# Minibinder variants against a GMP phosphodiesterase delta subunit domain

The target is a metazoan GMP phosphodiesterase delta subunit domain-containing protein.

Target sequence: MWFSFRMASTFVFLLPARVPKKILKCKAVSRELNFSSTEQMEKFRLEQKVYFKGQCLEEWFFEFGFVIPNSTNTWQSLIEAAPESQMMPASVLTGNVIIETKFFDDDLLVSTSRVRLFYV

Starting binder: YRSIPMTISLYVPNDEELVRRLSRVLRAIAGDRLEVEREGDQTVFRVTADGDDPAFLLADLIAMFVAFGAQ

Computed backbone of the complex, before any changes:
């Protein structure tokens, strides 16, 4: 089913994702992207927006920069949580959070994804 | 359209329940493309994907624990 849905679409999915609610207790999570591109990119970057009930509460910007064609590249990002006293409980968040991720080369949109989070 | 081949590595604390539940979720989506390693006091989840692959999208977004309350 999942594979069939993906094959039927030529655009970025809005996906439901079930994540452990315990992840809200982490102070930080590190993300490492290892990538190669056959095409040069002048300013490879990403934007992430966190929506709660349609309202953008956070916007994150990560910039890699220049991409040499066929190079092996490593891009590490640290994603830090707000202080626990400012966190909403999982019961309020679940089903109401959409994470939007956009990759750019400078101002050229490369891809867009949207995921709805359920904390379980 | 171009795809950008990627490997996504997510580094999370060695919390046994968290690691177990994340492993289950990521394996269901990524299958054999998921590699899980312990590295010191962290666990690393590695998923190899093209940019439009649902496993890549999910792995990227599972790293998000979201700080709400706004700045």
């Amino acid at each position: 089913m999942w594979f069939s849905f993906r094959m039927a679409s030529t655009f970025v999915f809005l996906l439901p994702a079930r994540v452990p609610k315990k992840i809200l207790k982490c102070k930080a999570v590190s993300r490492e992207l290892n990538f190669s591109s056959t095409e040069q990119m002048e300013k490879f970057r990403l934007e992430q927006k966190v929506y709660f009930k349609g309202q953008c509460l956070e916007e994150w910007f990560f910039e890699f920069g220049f991409v040499i064609p066929n190079s092996t590249n490593t891009w590490q990002s640290l994603i830090e949580a707000a202080p626990e006293s400012q966190m909403m409980p999982a019961s309020v968040l679940t089903g109401n959070v959409i994470i939007e991720t956009k990759f750019f080369d400078d101002d050229l949109l490369v891809s867009t994804s949207r995921v709805r989070l359920f904390y379980v | 359209y171009r795809s950008i081949p990627m490997t996504i590595s997510l580094y999370v604390p060695n919390d046994e329940e968290l690691v177990r539940r994340l492993s289950r979720v990521l394996r269901a989506i990524a299958g054999d493309r998921l590699e899980v390693e312990r590295e010191g006091d962290q666990t690393v989840f590695r998923v190899t994907a093209d940019g439009d692959d649902p496993a890549f999208l999910l792995a990227d977004l599972i790293a998000m624990f979201v700080a709400f309350g706004a700045q």

All structures and binding effects here are predictions rather than measurements, and may be mistaken.

## Round 1: p.Phe65Ala

With p.Phe65Ala, in the binder's second helix, computed binding goes up. Phenylalanine rests against target Ile23, whereas alanine makes a backbone hydrogen bond to target Tyr119. Binder Met6 and Met64 also gain contact with target Phe35 and Ile99, respectively. Removing the ring may let the helix settle closer. This variant becomes the reference, the best design so far and the base for further edits.

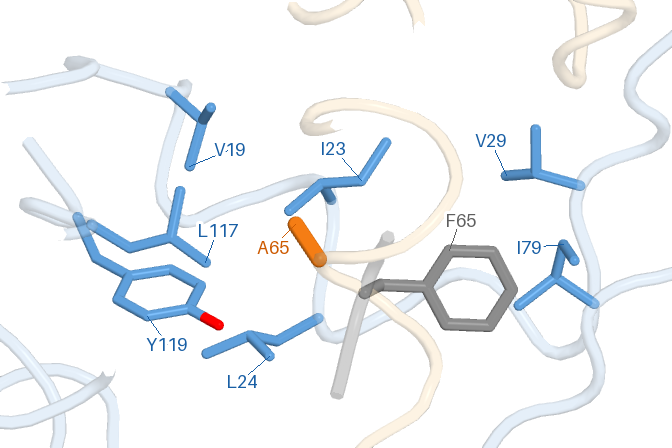
Binder edit p.Phe65Ala, old side chain gray and new orange, with target residues including Ile23 and Tyr119 in blue. Each close-up shows one of several predicted models, with close polar atoms joined by dashes; only those that persist from model to model count as bonds in the text.

## Round 2: p.Leu57Gln

The second-helix edit p.Leu57Gln leaves computed binding about level. Leucine only grazes target Ser113 and glutamine finds no lasting partner, so there seems to be little hydrophobic contact to lose. The reference stands.

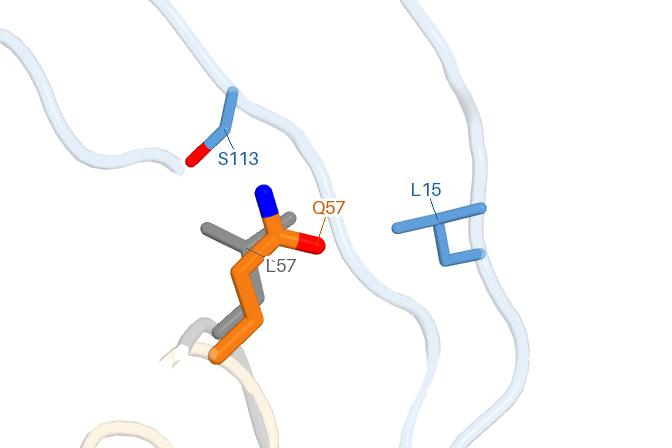
The p.Leu57Gln site with target Leu15 and Ser113.

## Round 3: p.Ile4Ala

Computed binding hardly moves with p.Ile4Ala, in the binder's opening loop. In this comparison both residues merely brush target Ser36, which may explain why the shorter side chain is tolerated. The edit is not kept.

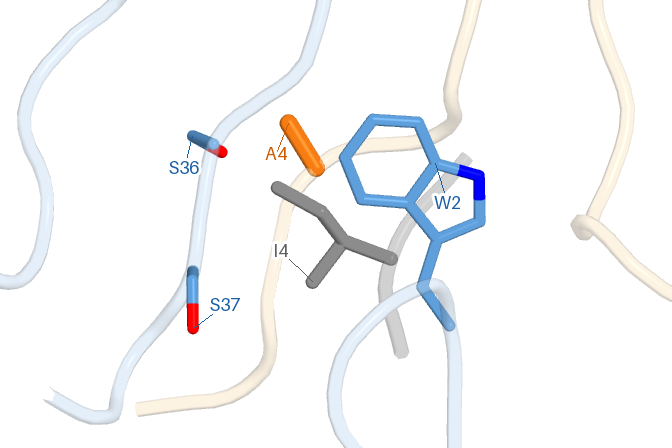
The p.Ile4Ala site near target Trp2, Ser36 and Ser37.

## Round 4: p.Asp60His

After p.Asp60His, in the second helix, computed binding is much the same. Aspartate forms a salt bridge with target Arg31 and a hydrogen bond with target Gln48. Histidine keeps the latter, touches target Arg31 and Leu46, and makes a backbone hydrogen bond to that arginine, perhaps offsetting the lost charge pair. The reference retains Asp60.

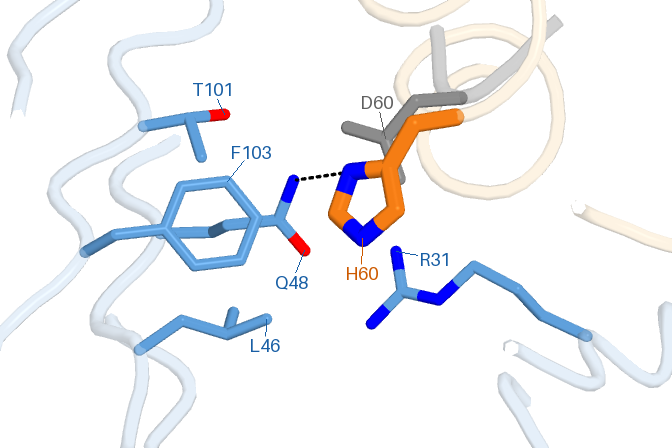
Edit p.Asp60His beside target Arg31, Leu46 and Gln48.

## Round 5: p.Glu17Pro

Introducing p.Glu17Pro into the first helix makes no clear difference to computed binding. Proline leans on target Lys22, which glutamate scarcely reaches, while binder Met6 loses contact with target Phe35. These changes may cancel, and the edit is set aside.

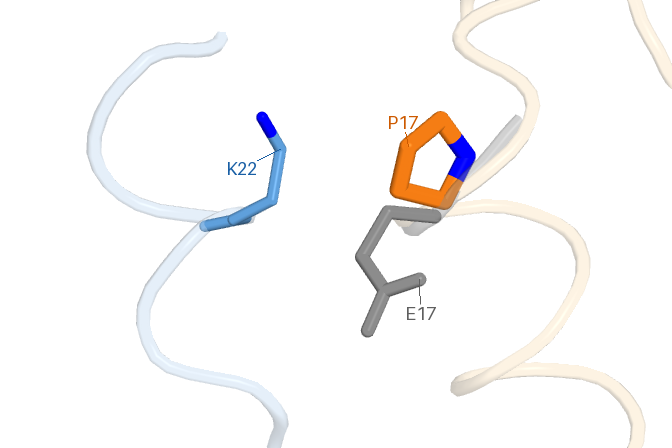
Edit p.Glu17Pro next to target Lys22.

## Round 6: p.Tyr1Glu

Computed binding holds steady with p.Tyr1Glu, at the binder's N-terminus. Tyrosine skims target Met7, Glu39, Leu108 and Val110, and glutamate has no persistent contact, suggesting that this position contributes little. The reference is unchanged.

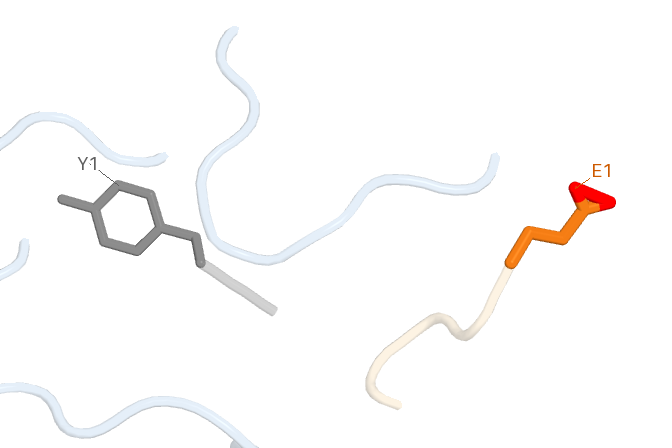
Edit p.Tyr1Glu, with the old binder overlaid on the new pose and no target residue close enough to draw.

## Round 7: p.Gly51Ile

The loop edit p.Gly51Ile sends computed binding up sharply. Glycine has no stable contact, but isoleucine lies against target Phe103 and Ser111. Binder Asp52 gains a hydrogen bond to that serine, and binder Met6 and Leu10 reach target Leu33 and Val29, respectively. The branched hydrocarbon probably fills empty space beside the aromatic ring and may also steady the loop. This variant becomes the reference.

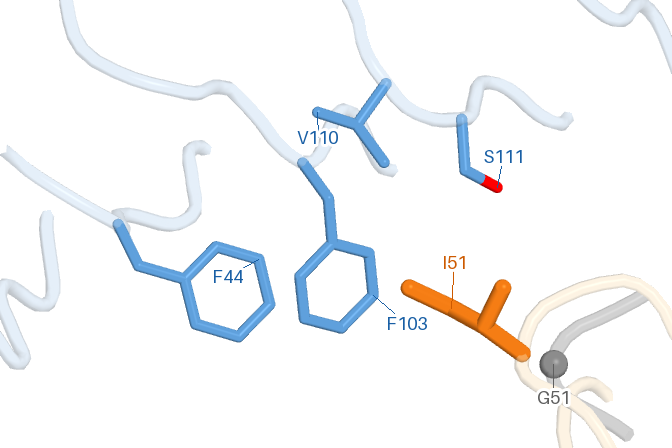
Edit p.Gly51Ile among target Phe44, Phe103, Val110 and Ser111.

## Round 8: p.Leu57Gln and p.Leu61Ala

When p.Leu57Gln and p.Leu61Ala enter the second helix together, computed binding goes up. Glutamine keeps leucine's contact with target Ser113 but loses target Val12. Binder Ala61 still meets target Ile99 and Val115, though no longer Leu117. In the first helix, binder Leu18 gains target Pro20, and binder Val25 gains target Arg18.

Since p.Leu57Gln alone is neutral on an earlier reference, reduced bulk at position 61 is a plausible cause, but that edit is never tested alone. Both edits join the reference.

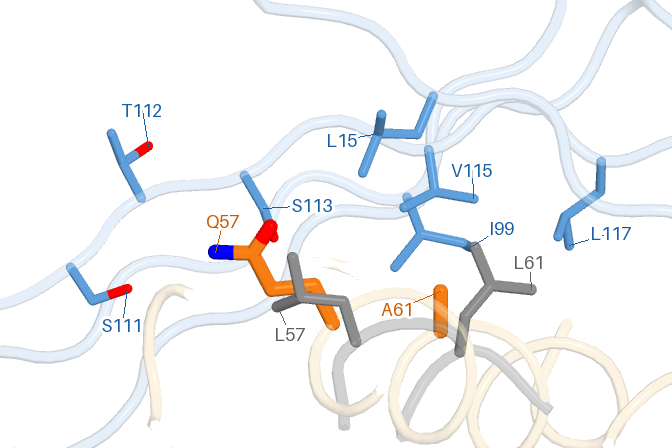
Edits p.Leu61Ala and p.Leu57Gln facing target Ile99, Ser113, Val115 and Leu117.

## Round 9: p.Asp60Thr

With p.Asp60Thr, computed binding stays roughly where it is. The salt bridge to target Arg31 disappears, and threonine makes backbone hydrogen bonds to target Arg31 and Gln48. As with histidine, other polar contacts appear able to replace the charge pair. The edit is not carried forward.

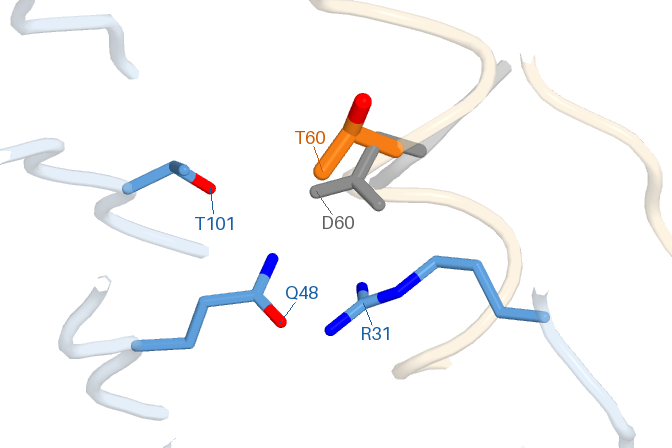
The p.Asp60Thr site with target Arg31, Gln48 and Thr101.

## Round 10: p.Ile51Gly and p.Ala65Leu

Combining p.Ile51Gly with p.Ala65Leu drives computed binding far down. Glycine gives up target Phe103 and Ser111, and binder Asp52 loses its hydrogen bond to the serine. Binder Leu65 keeps alanine's contacts with target Val19, Ile23 and Tyr119 and adds Leu117, but lacks the backbone hydrogen bond to Tyr119.

Undoing round 7 probably explains much of the drop. Bulk at position 65 may add to it, although the pair does not separate these effects. Neither edit is kept.

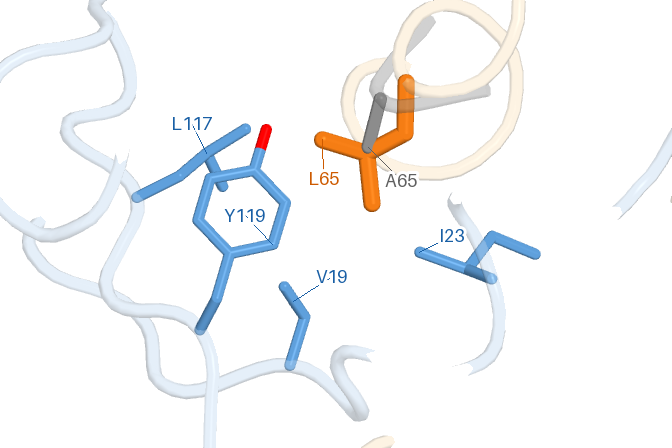
Edit p.Ala65Leu among target Val19, Ile23, Leu117 and Tyr119.

## Round 11: p.Val36Ala and p.Val66Ala

The pair p.Val36Ala and p.Val66Ala has little effect on computed binding. Binder position 36, in the second strand, has no lasting target contact either way. At position 66, in the second helix, alanine retains target Val29 but loses Cys26 and Ile79, contacts that seem dispensable. Both valines stay in the reference.

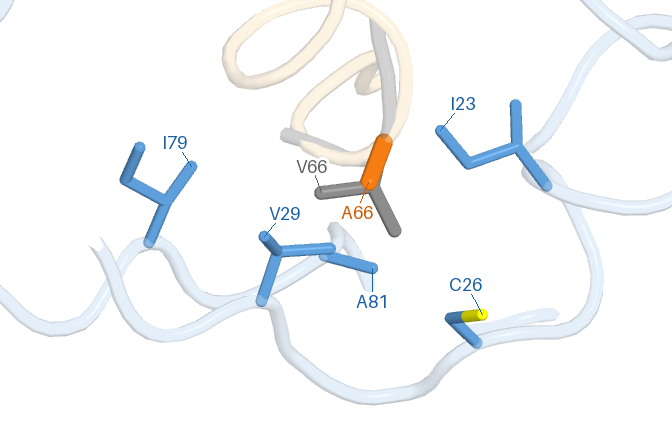
Edit p.Val66Ala near target Cys26, Val29 and Ile79.

## Round 12: p.Asp52Asn

Computed binding is essentially unchanged by the loop edit p.Asp52Asn. Acid and amide both hydrogen-bond to target Ser111, so the charge appears unnecessary. Binder Tyr1 gains contact with target Thr112, and binder Arg2 pairs backbones with target Val110, without evident benefit. The reference keeps Asp52.

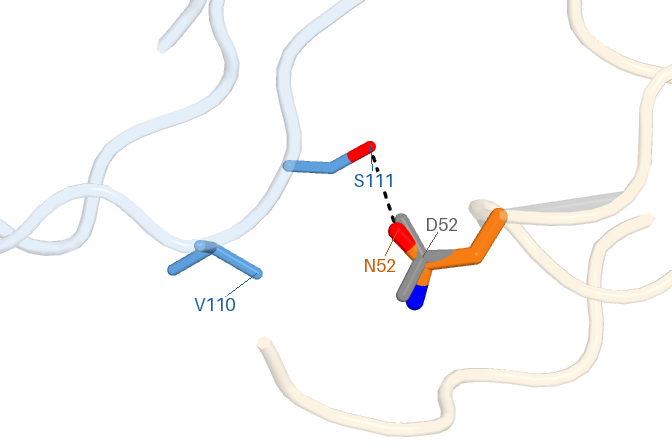
The p.Asp52Asn site beside target Val110 and Ser111.

## Round 13: p.Phe68Met

In the binder's closing loop, p.Phe68Met yields similar computed binding. Methionine preserves the ring's contacts with target Val50, Leu93 and Val97, while dropping target Leu57 and Met88. A flexible nonpolar chain apparently serves this hydrophobic patch about as well. The reference stands.

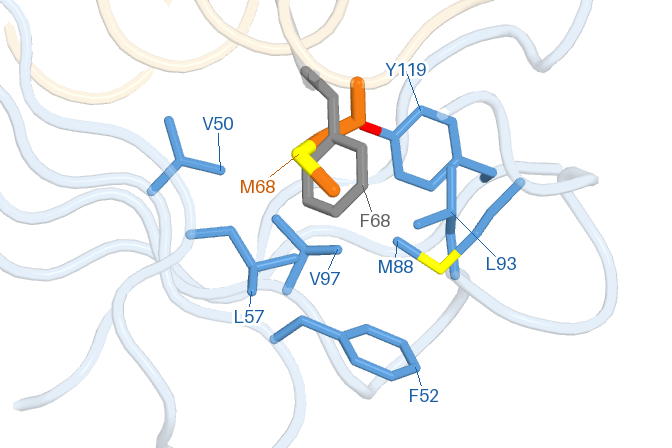
Edit p.Phe68Met with target Val50, Leu57, Met88, Leu93 and Val97.

## Round 14: p.Pro5Met and p.Ile51Phe

Together, p.Pro5Met and p.Ile51Phe bring computed binding down. In the first strand, proline only brushes target Asn34, Phe35 and Ser36, whereas methionine forms a backbone-to-backbone hydrogen bond with Ser36. Binder Phe51 keeps target Phe103 and Ser111 and adds Phe44 and Val110. However, binder Asp52 loses its bond to target Ser111, and binder Ala61 parts from target Ile99.

The larger ring or the altered strand could be shifting the binder, so neither edit can be blamed alone. Both are dropped.

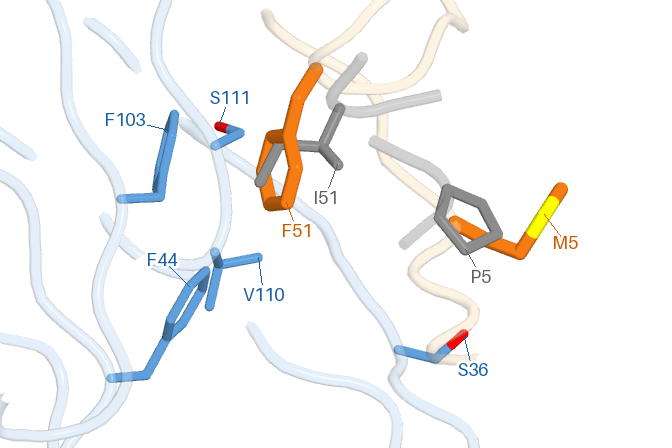
Edits p.Ile51Phe and p.Pro5Met with target Ser36, Phe44, Phe103 and Ser111.

## Round 15: p.Ser9Lys and p.Ala70Arg

Adding p.Ser9Lys and p.Ala70Arg leaves computed binding about flat. Lysine keeps serine's backbone pairing with target Glu32 and adds a salt bridge to it. Unlike alanine, binder Arg70 reaches target Glu58, Trp60, Glu80 and Ala81, forming a salt bridge with Glu80. The contacts do not explain the absence of a gain. Neither edit is retained.

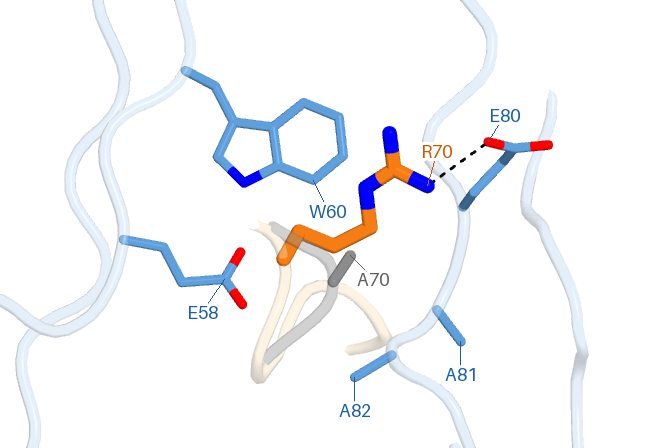
Edit p.Ala70Arg near target Glu58, Trp60, Glu80 and Ala81.

## Round 16: p.Leu10Val

Computed binding shows no real shift with p.Leu10Val, in the first strand. Leucine lies along target Arg31, while the shorter valine just grazes target Val29 and Ser30. Valine's preference for strands may compensate. The reference keeps Leu10.

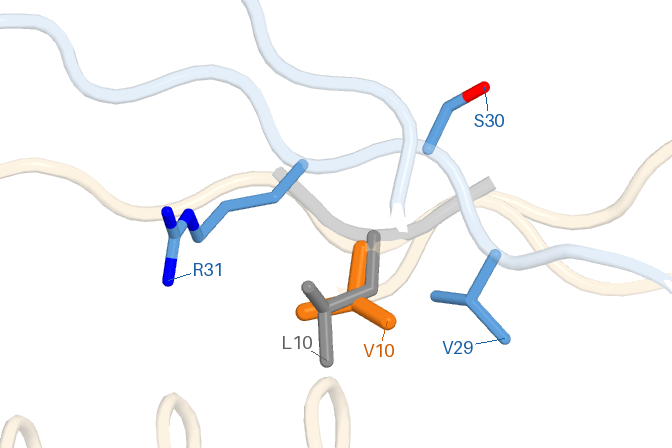
The p.Leu10Val site alongside target Val29, Ser30 and Arg31.

## The design with p.Gly51Ile, p.Leu57Gln, p.Leu61Ala and p.Phe65Ala

The reference from round 8 is the best overall. Its computed binding is far above that of the starting binder, and its interface is predicted with confidence.

Final binder: YRSIPMTISLYVPNDEELVRRLSRVLRAIAGDRLEVEREGDQTVFRVTADIDDPAFQLADAIAMAVAFGAQ

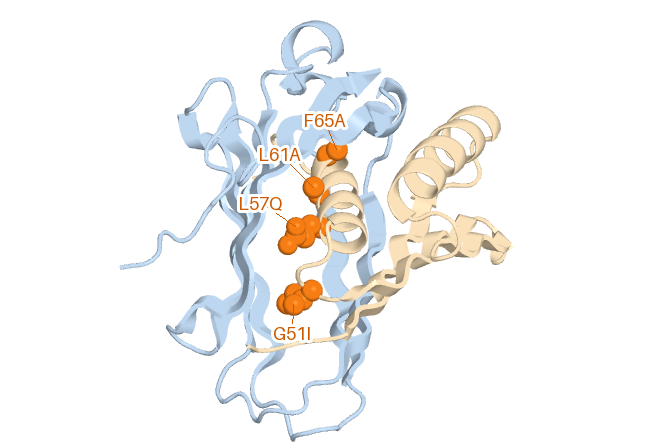
The whole final complex, target pale blue and binder pale orange, with side chains that differ from the start as orange spheres.

## What this target wants from a binder

The predictions most clearly favor a hydrophobic side chain at binder position 51, against target Phe103 and Ser111. Isoleucine does far better than glycine, while phenylalanine appears only in a pair that lowers computed binding. In the second helix they favor alanine at 65, facing target Val19, Ile23 and Tyr119, and probably at 61, facing target Ile99 and Val115.

The modelled interface also rests on backbone pairing of binder Thr7, Ser9 and Tyr11 with target Asn34, Glu32 and Ser30, and on the first helix covering target Pro20. Binder positions 52 and 60 accept the hydrogen-bonding residues tried, charged or neutral, and position 68 accepts either phenylalanine or methionine.

The predictions argue against leaving position 51 without a side chain or crowding the second helix's contact face, especially at 65. They also caution against judging a design by added contacts alone, since new salt bridges from positions 9 and 70 bring no computed gain.